The target was the chromophore lyase CpcS/CpeS from Aphanocapsa feldmannii: MREPADQLLTELGALPFADFLALQNGAWRSERTYFHLSPDDPTRQERERSTTTFQVRPLQPEGLARVMADNSYRLDPQLPSPCGFHLGFDTLNEFGETRSMQLNLLFVTTSDQGQLCRGDYLRDRAYEEDRPMVSSFGYVPDRRELTMVSHYSRVVSVDRITLLDRRTRIRRILNYARPATPEAPLLDLRLVGFGLELCA

The starting design was an 86-residue minibinder: MRDDLRKLKAKLLSETKDEDKNTVRFEFEAEFRGKKFEATLTLNLKDFDFDFDSDSDDFTDSEVDLISHLILESFASDFIKPHREQ

Modelled complex:
């Protein structure tokens, strides 16, 4: 008989956004598979496997200030206090290419209706991006599922994280070609990514 | 250890495209950690959203999410390439 500590997943149930975010702190190892889709040749796609390690810490006041300044963003004092992270990561893909980055992330909840928490998602400048870059998020407590929509210069990225238990999450990433206007629908899918992510 | 998170075996039995909805329905025989089952995954090819349905009621919500994730990752090139060509 397996002991309770040996169970595959320990179900969490519904999780308020603040508790969900707190569980993201720590070190995570992500095994990722990306499929790069050619817009000009539908028979062509390229698979890329990679390993990413993340170091996630609570956002410090100076990181918060940097995110606010980089986005010319002002907090509404009548909204809940924002939450955020400092995030460092290192990636090694199957081609031997490496990438390392650090950035600060901030979530500003603007609507909380019990079943869905929504708001602004912001980061400081880790890359050259158009400014300001205020993106959005949605969180579903019953599914412990966070969706982040990031508007980069060339793509719109839809990044979804689902927390399966305290130490296990899955990630799905979709990159679309940036539409002609911000209001236009996302149609031109350029990348599909999958991550299985484990906390140390 | 977390080795058993990936203990999924799956065999694609059929696929049926719905041109009007831009979806593909996939049927699988599968085994996850010794539990055999049949499953259907209906995938939207535009946004990769999906519905997962199984003839087993033994899986928790998080296990369904994990199984769905593993199936999508394992068969993504089969799902993406043929149907985007049409």
């Amino acid at each position: 008989m397996r002991e309770p500590a040996d169970q595959l997943l320990t179900e969490l149930g519904a999780l308020p956004f603040a508790d969900f975010l707190a569980l993201q702190n720590g070190a995570w190892r992500s095994e990722r598979t990306y499929f790069h889709l050619s817009p000009d040749d539908p028979t062509r796609q390229e698979r890329e496997r990679s390993t990413t390690t993340f170091q996630v810490r609570p956002l410090q006041p100076e990181g918060l200030a940097r995110v606010m300044a980089d986005n010319s963003y002002r907090l509404d004092p009548q909204l809940p206090s924002p939450c955020g992270f400092h995030l460092g990561f290192d990636t090694l893909n199957e081609f031997g290419e490496t990438r390392s980055m650090q950035l600060n992330l901030l979530f500003v909840t603007t609507s909380d209706q019990g079943q869905l928490c929504r708001g602004d998602y912001l980061r400081d400048r880790a890359y050259e991006e158009d400014r300001p870059m205020v993106s959005s998020f949605g969180y579903v407590p019953d599914r412990r599922e966070l969706t982040m929509v990031s508007h980069y210069s060339r793509v719109v990225s839809v990044d979804r994280i689902t927390l399966l238990d305290r130490r296990t999450r899955i990630r799905r990433i979709l990159n679309y070609a940036r539409p002609a206007t911000p209001e236009a629908p996302l149609l031109d899918l350029r990348l599909v990514g999958f991550g299985l992510e484990l906390c140390a | 250890m977390r080795d058993d998170l990936r203990k999924l075996k799956a065999k694609l039995l059929s696929e049926t495209k719905d041109e009007d909805k831009n979806t593909v329905r996939f049927e699988f025989e599968a085994e996850f950690r010794g539990k055999k089952f049949e499953a259907t995954l209906t995938l939207n090819l535009k946004d990769f959203d999906f519905d997962f349905d199984s003839d087993s009621d033994d899986f928790t919500d998080s296990e369904v999410d994990l199984i769905s994730h593993l199936i999508l990752e394992s068969f993504a090139s089969d799902f993406i390439k043929p149907h985007r060509e049409q």

The site was a face of the target's β-strands and the loops around it. The binder's helix lay across target Leu164, Ile170, Phe194, Thr33 and Phe35, with polar contacts to Glu11, Arg143 and Arg144. Its N-terminal loop covered target Leu8, Leu9, Leu196 and Leu198, while its Phe48 rested against Leu174, Leu189 and Val192. All structures and effects described here came from computation rather than experiment.

The first variant combined Asp4Glu and Asp47Thr, both in binder loops. Asp4 had only brushed target Leu8, and Asp47 had grazed Arg172, Leu174 and Tyr176. The modelled interaction was about as strong as before, so the starting design remained the incumbent. Glu4 still brushed Leu8 and Thr47 just reached target Arg160, both probably too peripheral to matter.

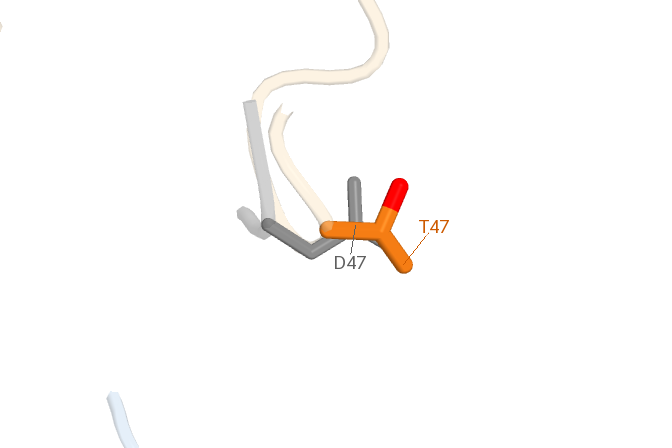
Asp47Thr, with the old binder laid onto the new pose and no target residue near enough to draw; close-ups show old side chains in gray, new ones in orange and target residues in blue. These views use one predicted model apiece and draw its polar contacts as dashes; some don't hold up in repeat predictions, and the text doesn't count them.

Asp4Glu was next paired with Ile71Leu, at a helix position with no steady target contact. This pair was predicted to stabilize the complex, and it became the incumbent. Glu4 again only skimmed Leu8, and Leu71 made no lasting contact. Binder Arg2, however, exchanged its hydrogen bond to the Leu8 backbone for packing and a salt bridge with target Glu31. Leucine generally suits a helix better than isoleucine, so the benefit may have been indirect, but neither change was tested alone.

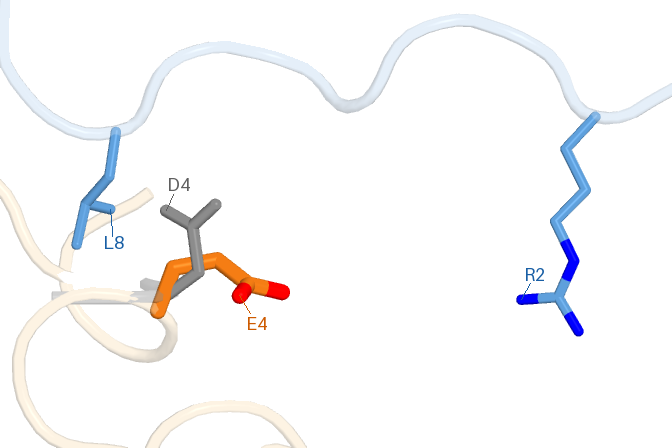
Asp4Glu, with target Arg2 and Leu8.

Phe50Leu and Ser62Ile came together. Phe50, on a binder strand, had lightly touched target Arg172. Ser62, near the start of the helix, had hydrogen-bonded to target Glu11, Arg144 and the Leu164 backbone, and packed against Leu164. Predicted stability hardly moved, and neither change was kept. Leu50 had no steady partner, while Ile62 lost the hydrogen bonds and packed against Leu9, Glu11 and Leu164. Nonpolar contact may have made up for the polar loss.

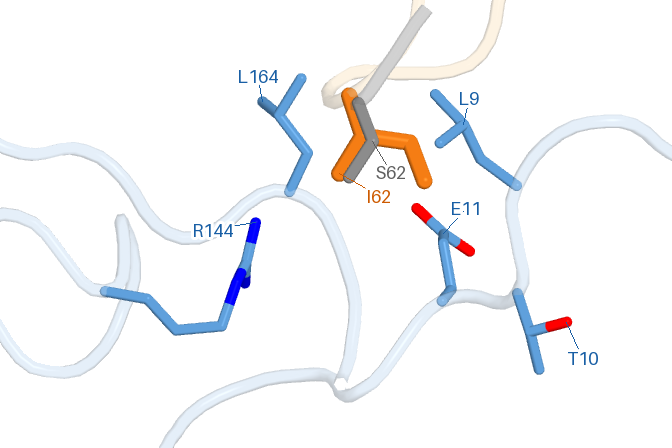
Ser62Ile, with target Leu9, Glu11, Arg144 and Leu164.

Arg2Phe replaced the binder arginine that paired with target Glu31 and lay against Leu198, close to the like charge of Arg29. The modelled interaction got neither stronger nor weaker, and the incumbent stood. Phe2 spread over Arg29, Glu31, Leu196 and Leu198. Wider packing and relief from repulsion plausibly balanced the lost salt bridge.

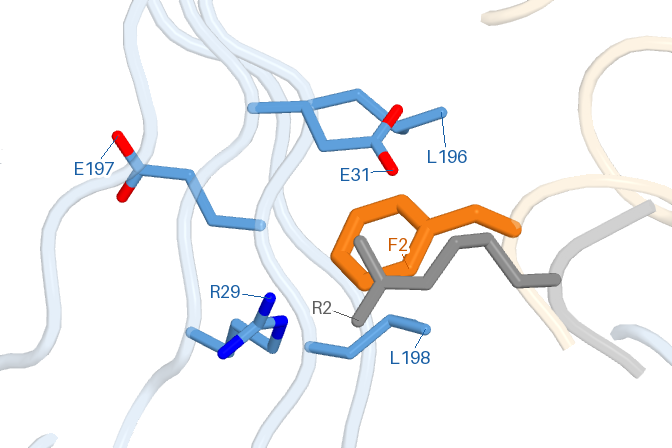
Arg2Phe, with target Arg29, Glu31, Leu196 and Leu198.

Arg2Lys put a different positive group in the same place, beside target Glu31, Arg29 and Leu198. It too left predicted stability unchanged and was set aside. Lys2 touched only Leu198, which suggested that the Glu31 salt bridge had been worth little.

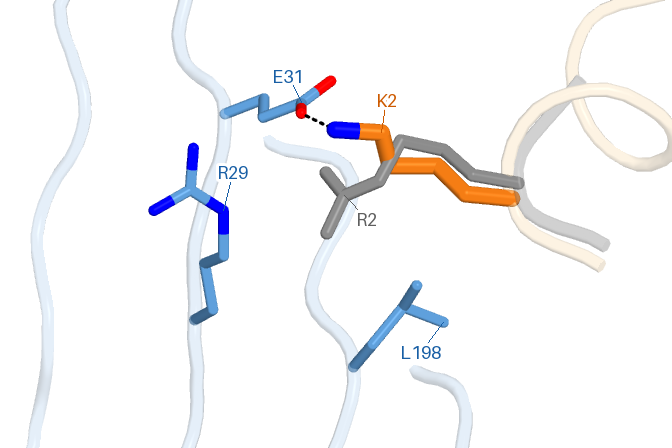
Arg2Lys, with target Arg29, Glu31 and Leu198.

Ser77Thr added a methyl group to a helix residue that had grazed target Phe35. No appreciable effect on the complex was predicted, so serine stayed. Thr77 hydrogen-bonded to target Gln45, while binder Met1 settled onto Glu31, Leu196 and Leu198 and binder Arg2 let go of Glu31. The new hydrogen bond may have offered little over one to water.

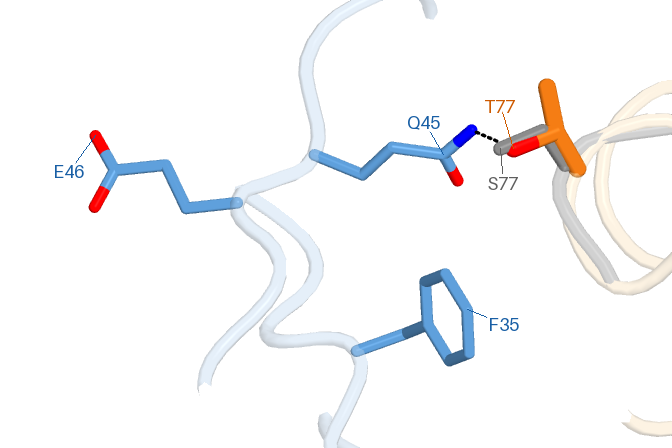
Ser77Thr, with target Phe35, Gln45 and Glu46.

Arg2Glu reversed the charge of the binder residue that paired with target Glu31 and sat near Arg29. The modelled interaction held steady, and the change was not adopted. Glu2 packed only against Leu198, and binder Arg6 also lost a salt bridge to Glu31. With positive, negative and aromatic side chains all tolerated, charge at position 2 seemed unimportant.

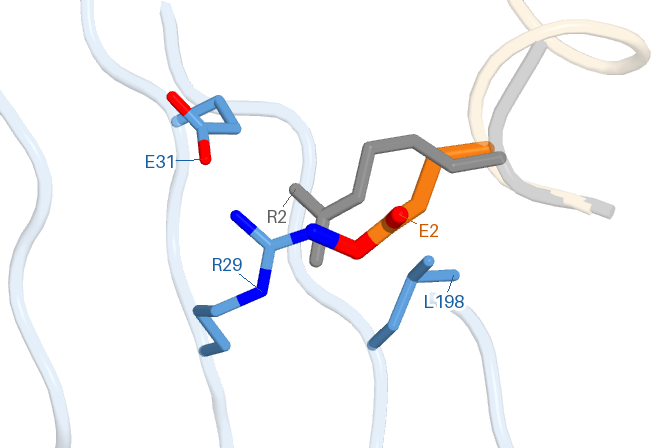
Arg2Glu, with target Arg29, Glu31 and Leu198.

Leu5Met was then combined with Glu73Phe. Leu5, in the N-terminal loop, had nestled among target Leu8, Leu9 and Leu198. Glu73, in the helix, had hydrogen-bonded to Thr33 and packed against both it and Phe194. Together they were predicted to destabilize the complex, and both were dropped. Met5 left Leu9 and reached Thr168 and Leu196, while Phe73 kept the packing but could not make the hydrogen bond. Covering the Thr33 hydroxyl without a partner may have been costly, as may putting a more flexible chain among the leucines; the variant could not separate the two.

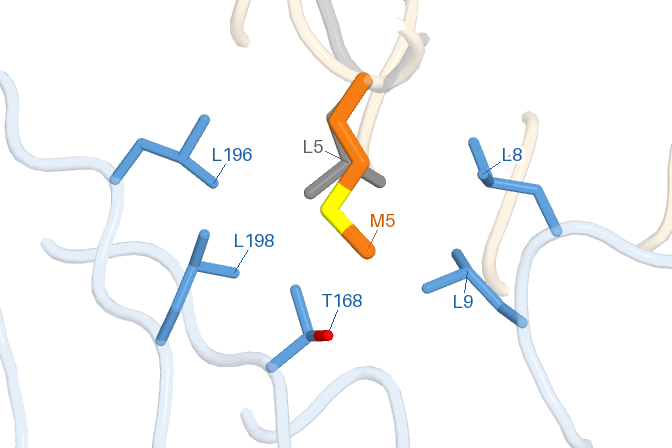
Leu5Met, with target Leu8, Leu9, Thr168, Leu196 and Leu198.

Ser62Glu introduced a charge where serine had hydrogen-bonded to target Glu11, Arg144 and the Leu164 backbone. The complex was predicted to be about as stable as the incumbent, which was retained. Glu62 formed a salt bridge with Arg144 and still packed on Leu164, but it sat near the negative Glu11, which also lost its hydrogen bond to binder Thr60. Attraction and repulsion probably offset each other.

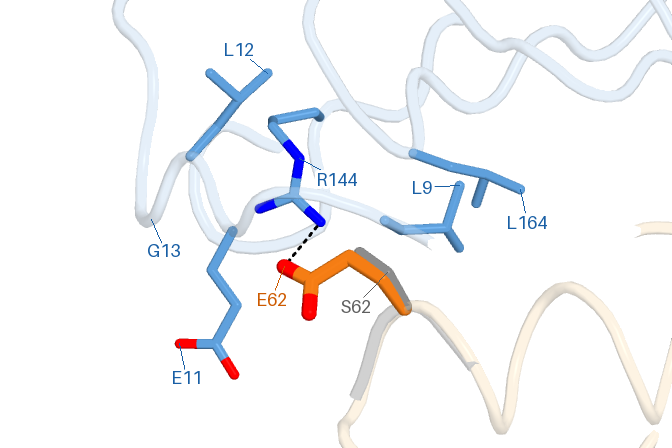
Ser62Glu, with target Leu9, Glu11, Arg144 and Leu164.

Phe48His and Arg84Met altered a strand and the helix end. Phe48 had packed against target Leu174, Leu189 and Val192, with a backbone hydrogen bond to Arg172, whereas Arg84 had only skimmed His36 and Leu37. There was no net change in the modelled interaction, and neither was carried forward. His48 left the hydrophobic patch to pack against and hydrogen-bond with Tyr176, and Met84 lay on Leu37 and Pro42. These new contacts may have compensated for those lost, so Phe48 was not shown to be dispensable.

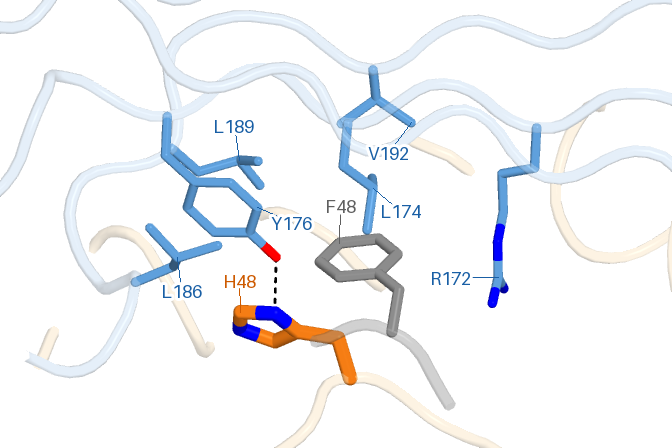
Phe48His, with target Arg172, Leu174, Tyr176, Leu189 and Val192.

Asp61Leu removed a charge at the start of the helix, in glancing contact with target Glu11. Predicted stability stayed level, and aspartate remained. Leu61 was just as marginal, apparently finding no hydrophobic surface to cover.

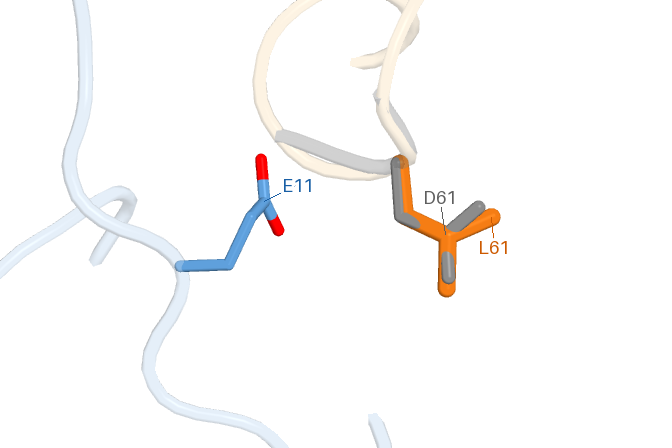
Asp61Leu, with target Glu11.

Leu72Gln placed a polar side chain at a helix position that had packed against target Phe194. The modelled interaction got stronger, and this variant became the incumbent. Gln72 still lay on Phe194. Elsewhere, binder Ile80 gained contact with Val192 and binder Glu63 formed a salt bridge with target Arg2, while binder Lys46 lost a backbone hydrogen bond to Tyr176. Those shifts had also appeared in variants with no predicted gain, so they did not explain the result. Glutamine may have preserved the packing with its methylene groups while its amide better suited the polar surroundings near target Arg172.

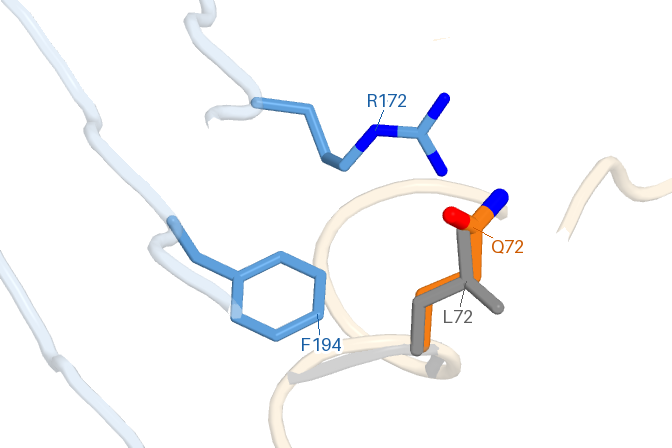
Leu72Gln, with target Arg172 and Phe194.

Asp65Tyr replaced the helix residue that made a salt bridge with target Arg143. It was predicted to be neutral and was not kept. Tyr65 packed against Arg143 and Leu164, so the ring seemed to be an even trade for the charge pair.

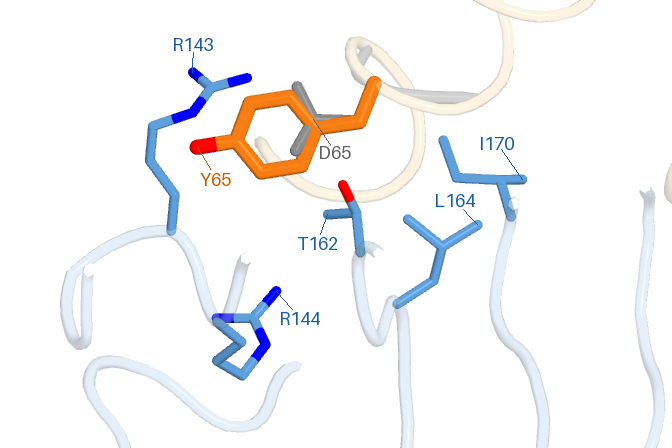
Asp65Tyr, with target Arg143, Leu164 and Ile170.

Arg2Phe returned alongside Lys81Ile. In this incumbent, binder Arg2 hydrogen-bonded to the target's Leu8 backbone and touched Leu198, while Lys81 in the helix had no steady contact. The pair made no real difference to predicted stability and was set aside. Phe2 again covered Arg29, Glu31, Leu196 and Leu198, and Ile81 reached Thr43. Both contacts were probably too near the rim to add much.

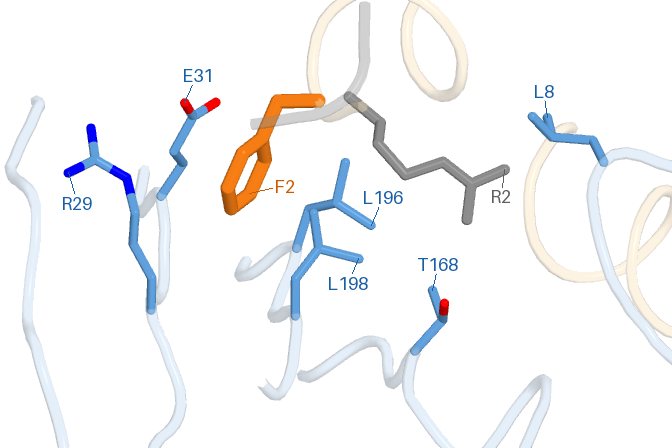
Arg2Phe, with target Leu8, Arg29, Glu31, Leu196 and Leu198.

Thr42Ile changed a binder strand residue with no steady target contact. The modelled interaction was essentially unaltered, and threonine stayed. Ile42 also remained clear of the target, which likely explained the lack of effect.

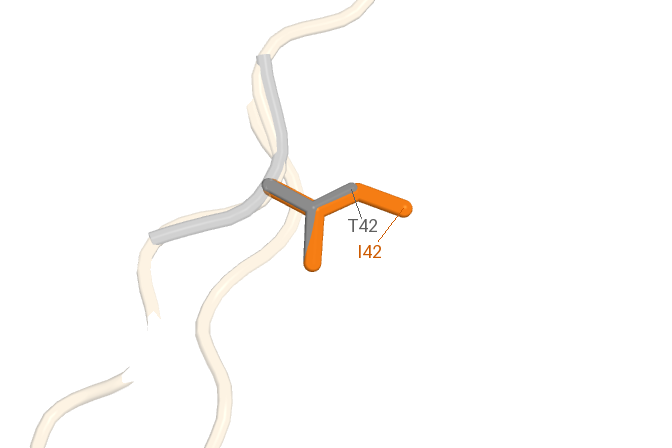
Thr42Ile, with no target residue near enough to draw.

Arg2Phe was also tried alone on this incumbent, removing the arginine that touched target Leu198 and bonded to the Leu8 backbone. Once more the complex was predicted to be no more or less stable, so arginine was retained. Phe2 found the same partners as before, and binder Ser62 lost its hydrogen bond to Arg144. Position 2 again appeared indifferent to side-chain chemistry.

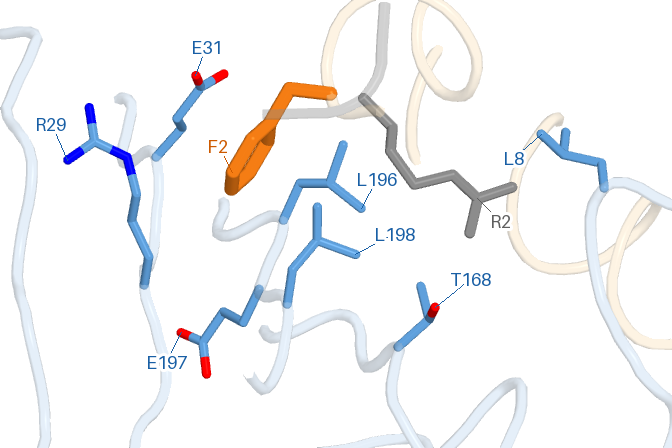
Arg2Phe, with target Leu8, Arg29, Glu31, Leu196 and Leu198.

The best design carried Asp4Glu, Ile71Leu and Leu72Gln. It had a confidently modelled interface and was predicted to form a more stable complex than the starting design.

Its sequence was: MRDELRKLKAKLLSETKDEDKNTVRFEFEAEFRGKKFEATLTLNLKDFDFDFDSDSDDFTDSEVDLISHLLQESFASDFIKPHREQ

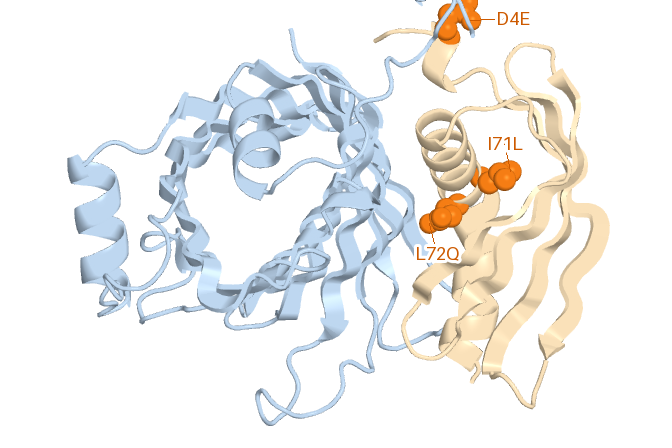
The final complex, with the target in pale blue, the binder in pale orange and the changed side chains as orange spheres.

Overall, the predictions favored a helix laid across the target's strands. Binder Leu66 covered target Leu164, His69 covered Ile170 and Phe194, and Ala76 and Ile80 met Phe35, although these positions were never varied. Glutamine was favored over leucine at position 72 beside Phe194, and Leu71 with Glu4 helped as a pair. On the flanks, the best model kept hydrophobic side chains: Leu5 among target Leu8, Leu9, Leu196 and Leu198, and Phe48 against Leu174, Leu189 and Val192. It also kept Glu73 as a hydrogen-bond partner for target Thr33, and the combination to avoid was phenylalanine there with methionine at position 5. Binder positions 62 and 65 accepted either polar bonding or packing near target Arg144 and Arg143, while changing charge or adding hydrophobic bulk at rim positions 2, 61 and 81 brought no predicted gain.